The target was a GIY-YIG domain-containing protein from a Puniceicoccaceae bacterium, possibly one domain of a longer chain. Its site combined a helix, the loop leading into it and neighbouring strands.

Target sequence: MSSYSQSGTWSVYIIRCADSTLYTGISTNVTRRFEEHTSSSPRSAKYLRGRTPLELIYAKEIGTQSEATIEERRIKALTKAQKLNLVAELS

Starting nanobody (VHH): QVQLVESGGGLVQAGGSLRLSCAASGFTSRSYVEYWYRQAPGKEREWVAAIVVGINLKEYADSVKGRFTISRDNAKNTVYLQMNSLKPEDTAVYYCYVNEGRRYWGQGTQVTVSA

In silico complex, binder last:
Amino acid sequence: MSSYSQSGTWSVYIIRCADSTLYTGISTNVTRRFEEHTSSSPRSAKYLRGRTPLELIYAKEIGTQSEATIEERRIKALTKAQKLNLVAELS
Amino acid sequence: QVQLVESGGGLVQAGGSLRLSCAASGFTSRSYVEYWYRQAPGKEREWVAAIVVGINLKEYADSVKGRFTISRDNAKNTVYLQMNSLKPEDTAVYYCYVNEGRRYWGQGTQVTVSA
């Protein structure tokens, strides 16, 4: 069965920048979003431009956009140390 | 410098399987994302699948979900694309791709699926 039904399961992700700062985002396709960031495309986040090379260090499938947005806000409110603990717990 | 070499392409009947390989060398590699793209004659190059080295995240284009599986052999620094239940519309040149601040493409490997 299951011949379809892939509506946008949202993931949260964390990127480590060359200056060691951390960037949090959400996407339905994390690797495509990461390519946009690394290529400095018009769709890339302005914060990430000029902070290459980028490293994707965390990704977790969440669910709906609303659920992922809530998780994104929670992660953004964490300190750098807390974010790195989150990365370590997942791996 | 990063170098990518694809292999494993060939001719197969619809319903068949092939496994493509992308052997990589020259990475500065803390982490990177390895992508597979394909390009059919007269069409734009399209993304097929990706794997994130280091955290083992895998993603697929809708058109190949459930039929293709991406994986990695860390000891050989090689990424594989297992293609099952192949269809004529999967016919294309398949490329592996990495962006490590600079874009690197392999030479491509031809996959032809006959009806």

All structures and changes in binding described here were predicted, not measured. Every substitution was in the nanobody, numbered sequentially along its chain rather than by an antibody scheme, and each design was built on and compared with the running best.

V52I was predicted to weaken binding relative to the starting nanobody. Val52 in CDR2 had rested against target Leu56. Isoleucine adds just one carbon, but the variant could not be placed reliably, leaving the cause unclear.

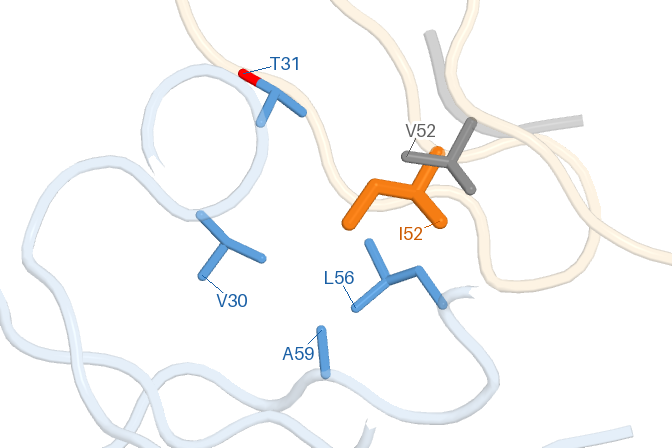
V52I near target Val30, Thr31, Leu56 and Ala59, with the old side chain gray, the new one orange and target residues blue. The close-ups each come from a single predicted structure, whose polar contacts are dashed; a bond that most other predictions lack is treated as absent in the text.

I55V gave a predicted loss. Ile55 in CDR2 had lain against target Ile57 and Tyr58. The shorter valine may have covered this hydrophobic strand less well, although its position was uncertain.

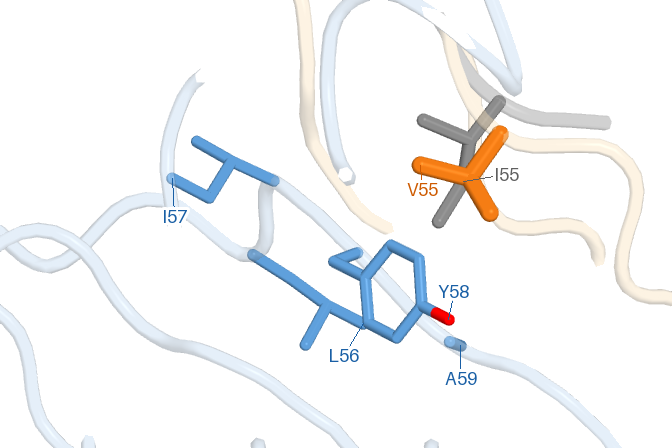
I55V beside target Leu56, Ile57, Tyr58 and Ala59.

The S31Y+Y97S design was predicted to bind more weakly. Ser31 in CDR1 had only grazed target Glu55 and Leu56, whereas Tyr97 in CDR3 had packed against target Glu35 and hydrogen-bonded to it. Serine probably could not reach as far, but no dependable model emerged, and either substitution could have been responsible.

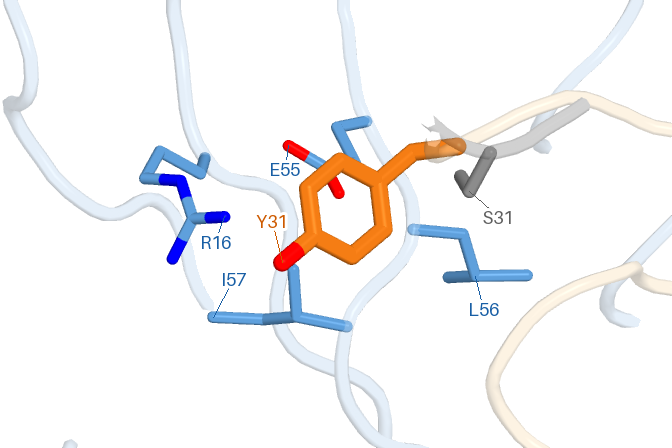
S31Y overlaid on the earlier pose, near target Arg16, Glu55, Leu56 and Ile57.

V53T was predicted to strengthen binding and became the running best. Neither valine nor the similarly shaped, more polar threonine made a lasting target contact from this CDR2 position, so the contacts did not explain the gain.

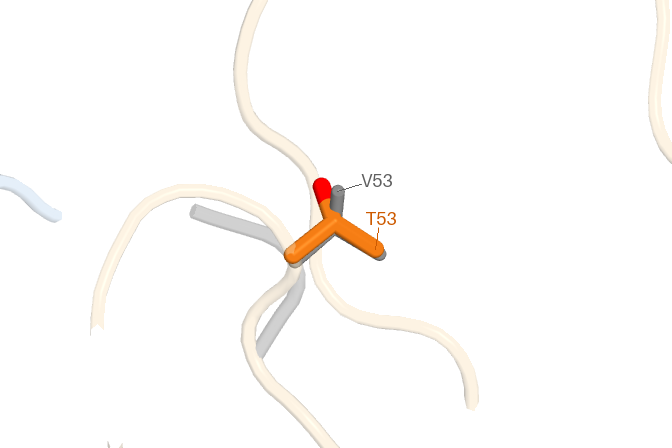
V53T, with no target residue close enough to draw.

R102G produced a large predicted loss. Arg102 in CDR3 had no persistent contact with the target, and the variant's placement was unresolved. Glycine may have loosened the loop that presented the neighbouring Arg103 to target Ser39.

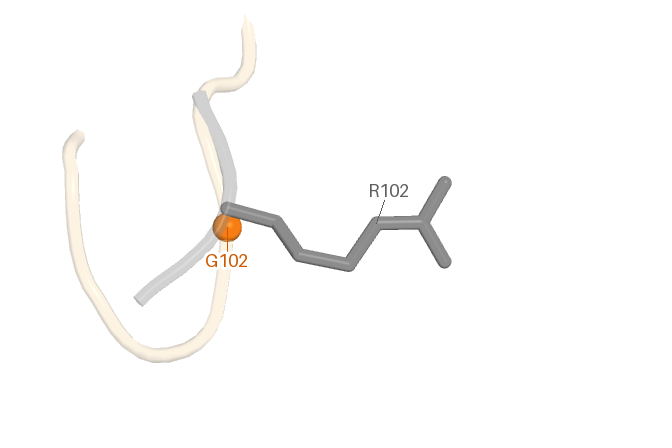
R102G overlaid on the earlier pose, with no target residue close enough to draw.

V52T+L57M was predicted to destabilize the complex greatly. In CDR2, Val52 had touched target Leu56, and Leu57 had touched target Val30. A polar threonine and a flexible methionine may have suited these hydrophobic partners poorly, but the binding mode was uncertain and their effects could not be separated.

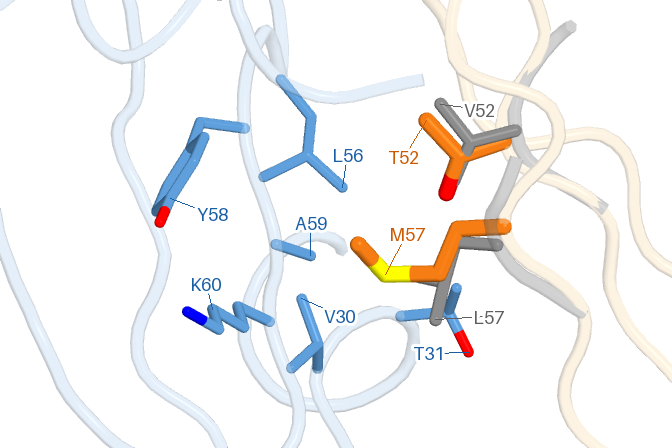
V52T+L57M overlaid on the earlier pose, near target Val30, Thr31, Leu56 and Ala59.

With Y97R+E100G, the nanobody was predicted to bind much more weakly. Tyr97's ring and hydrogen bond to target Glu35 were removed, along with Glu100, which had merely brushed target Thr38. Arginine could in principle pair with glutamate, but no trustworthy structure showed this. Both designs replacing Tyr97 had now lost ground, though each carried a second substitution.

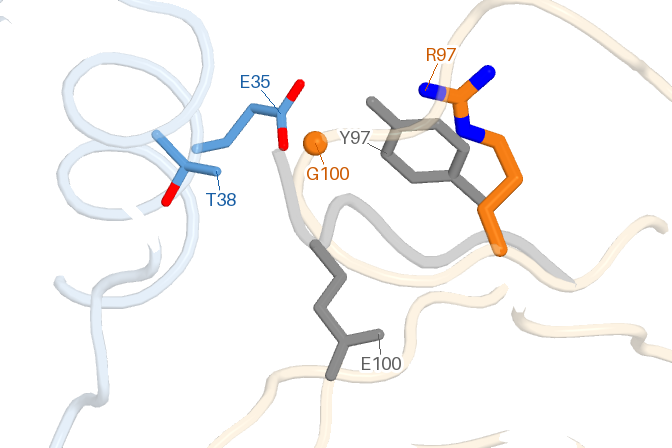
Y97R+E100G overlaid on the earlier pose, near target Glu35 and Thr38.

L57F+E100S brought a predicted gain and became the running best. Phe57 kept leucine's contact with target Val30 and also reached target Ala59, while Ser100 only skimmed target Thr38 and Pro53. Packing was lost between binder Ile55 and target Leu56, and between binder Glu59 and target Thr31. The broader ring plausibly helped by spanning helix and strand, but neither substitution was tried alone.

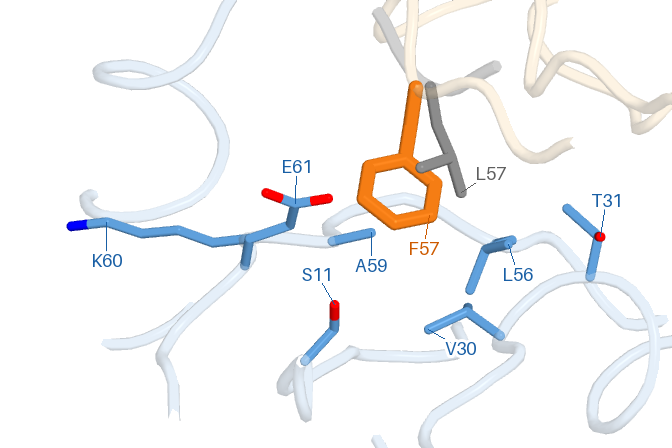
L57F among target Val30, Thr31, Leu56, Ala59 and Lys60.

E34M was predicted to stabilize the complex and was carried forward. This CDR1 position did not engage the target steadily as either glutamate or methionine. Any benefit was presumably indirect, perhaps through support of the adjacent contact residues, binder Val33 and Tyr35.

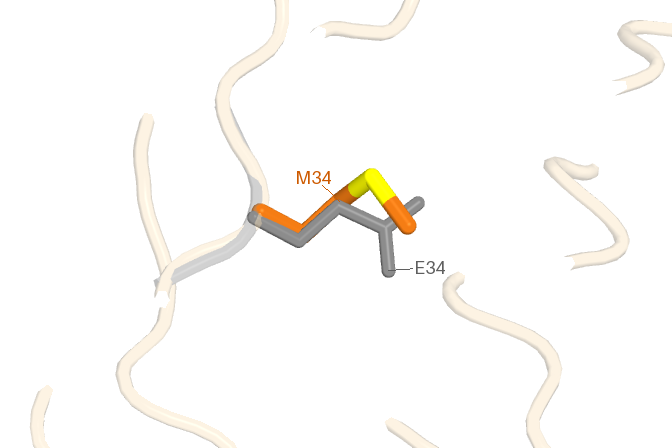
E34M, with no target residue close enough to draw.

V33Q was predicted to weaken binding sharply. Val33 in CDR1 had fitted against target Thr31 and Phe34, and glutamine kept only the latter contact. Binder Tyr35 gained a hydrogen bond to target Glu35, but binder Asn99 and Arg103 lost theirs to target Ser39, and Asn99 no longer packed against target Thr38. The longer, polar side chain seemed to disturb the fit along the helix.

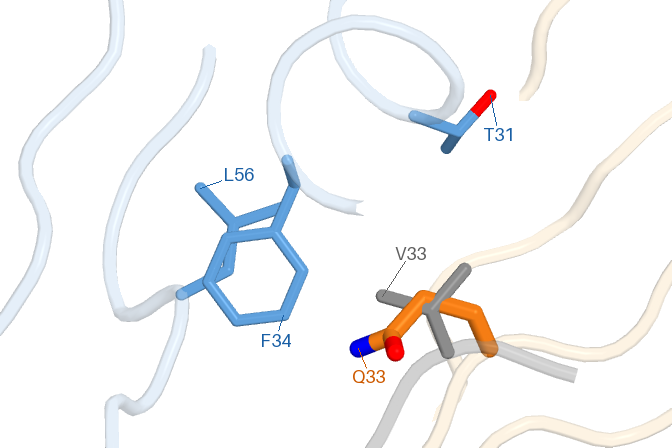
V33Q beside target Thr31, Phe34 and Leu56.

V52I, repeated on the current running best, left predicted binding essentially unchanged and was not kept. Isoleucine retained the contact with target Leu56 and added one with target Thr31, to no evident benefit. Its earlier loss suggested that tolerance of this substitution depended on the surrounding sequence.

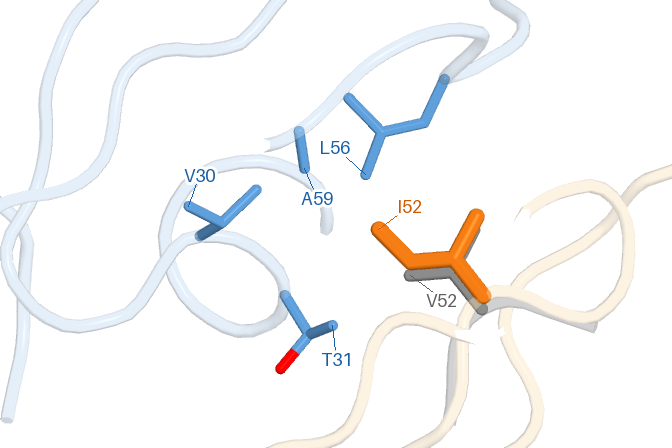
V52I near target Val30, Thr31, Leu56 and Ala59.

A50D caused a large predicted loss. Ala50 in CDR2 had sat against target Thr31, and aspartate kept that contact while adding a hydrogen bond. Burying a carboxylate strips away its water, a cost that the new bond probably could not repay.

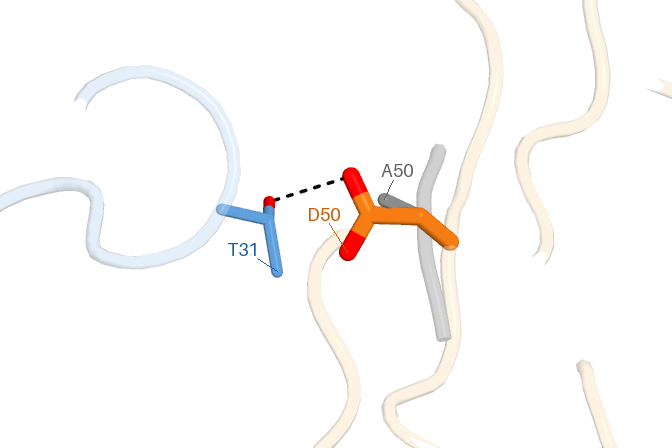
A50D beside target Thr31.

K58T made no appreciable difference to predicted binding, and the running best stood. Although it lay between two CDR2 contact residues, this position had no regular target partner as lysine or threonine.

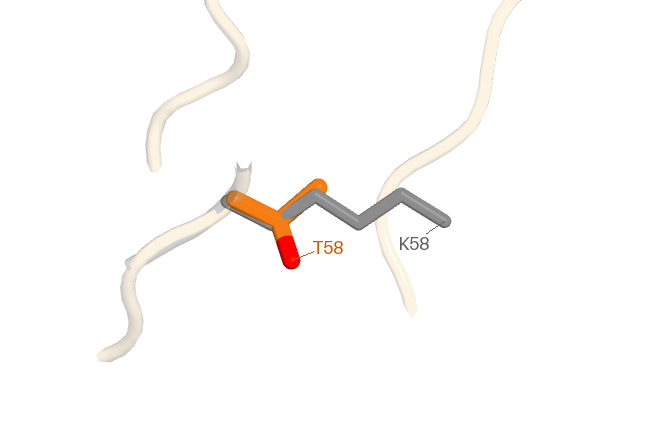
K58T, with no target residue close enough to draw.

Y35R was predicted to destabilize the complex severely. Tyr35 in CDR1 had packed against target Thr31 and Glu35 and hydrogen-bonded to the Thr31 backbone. Arginine traded these for a salt bridge with target Glu35, and the nanobody shifted. Binder Ser31 and Val33 found new contacts, but binder Ala50 left target Thr31, and binder Ile55 left target Tyr58 and Ala59. The charge pair apparently could not replace the ring's fit.

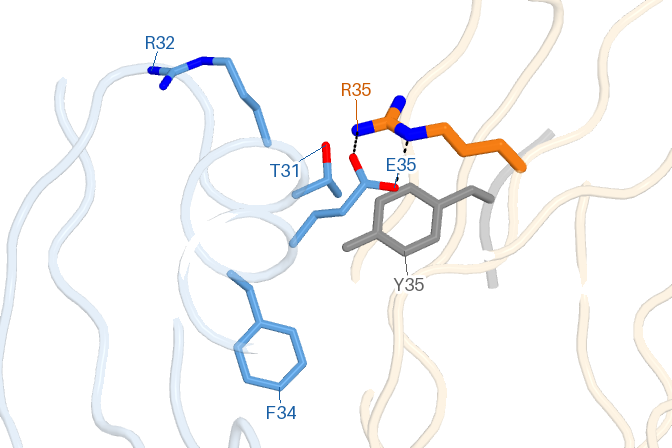
Y35R near target Thr31, Arg32, Phe34 and Glu35.

The V33Q+V52I design was predicted to bind far more weakly. It altered the valines that met target Thr31, Phe34 and Leu56, and yielded no credible binding mode. Glutamine was the likelier cause, since V33Q alone had given a large predicted loss on this same background and V52I alone had not.

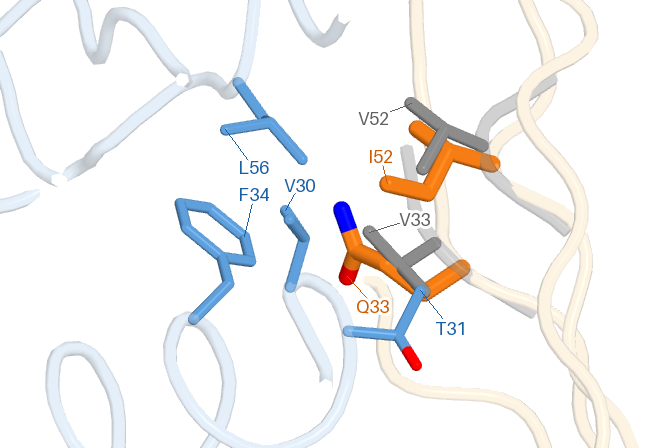
V33Q+V52I near target Val30, Thr31, Phe34 and Leu56.

With N56G, the nanobody was predicted to bind more tightly, making this the running best. Neither residue held a target contact. Glycine allows unusual backbone angles and may have eased the CDR2 turn between Ile55 and Phe57, though the contacts offered no evidence for this.

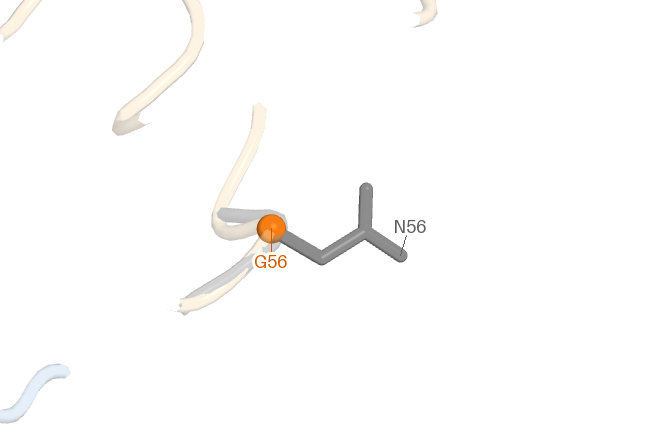
N56G, with no target residue close enough to draw.

E59R led to a large predicted loss. Glu59 in CDR2 had packed against target Asn29 and Val30 and hydrogen-bonded to the target's Val30 and Thr31 backbone and Thr31 hydroxyl. Such exposed amides at the start of a helix suit a carboxylate. Arginine instead hydrogen-bonded to target Ser11 and formed a salt bridge with target Glu61, while binder Trp47 lost target Asn29 and binder Phe57 lost target Lys60. Giving up the helix cap probably outweighed the new bonds.

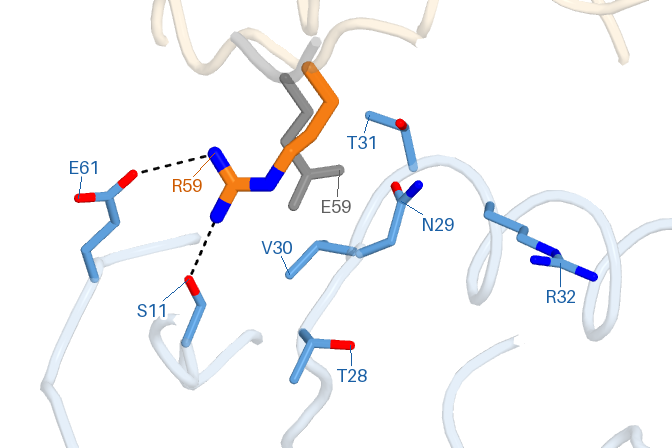
E59R among target Ser11, Asn29, Val30, Thr31 and Glu61.

F57L+R103N was predicted to weaken binding greatly. Phe57 had covered target Val30, Ala59 and Lys60, and Arg103 in CDR3 had made a salt bridge with target Glu35 and a hydrogen bond to target Ser39. Both replacements were smaller, and asparagine lacked the charge, but the variant's orientation was in doubt and the loss could not be assigned to either.

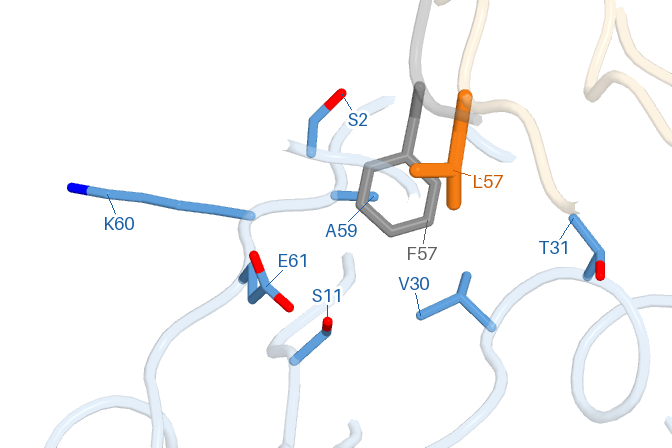
F57L near target Val30, Thr31, Ala59 and Lys60.

The best design overall carried E34M+V53T+N56G+L57F+E100S. It had a confidently modelled interface and was predicted to bind far more tightly than the starting nanobody.

Final nanobody: QVQLVESGGGLVQAGGSLRLSCAASGFTSRSYVMYWYRQAPGKEREWVAAIVTGIGFKEYADSVKGRFTISRDNAKNTVYLQMNSLKPEDTAVYYCYVNSGRRYWGQGTQVTVSA

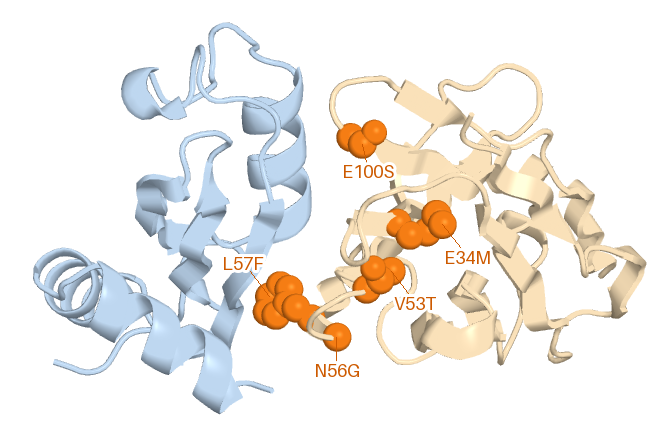
The final complex, with the target pale blue, the binder pale orange and side chains that differ from the start shown as orange spheres.

Along the target helix, the predictions favored binder Glu59 capping its start, a small uncharged Ala50 and a compact hydrophobic Val33 against Thr31, and aromatic Tyr35 across Thr31 and Glu35. Binder Tyr97, Asn99 and Arg103 supplied polar partners for target Glu35 and Ser39, and framework Trp47 met target Asn29, although none of these four was substituted alone. Toward the target strand, the preference was for hydrophobic binder residues: valine at 52, isoleucine at 55 and probably phenylalanine at 57. Outside the contacts, Met34, Thr53 and Gly56 in the binder were each favored, and Arg102 was better retained. The predictions argued against putting charged or longer polar side chains into the close packing around target Thr31, and against trading a fitted ring or a helix cap for a salt bridge.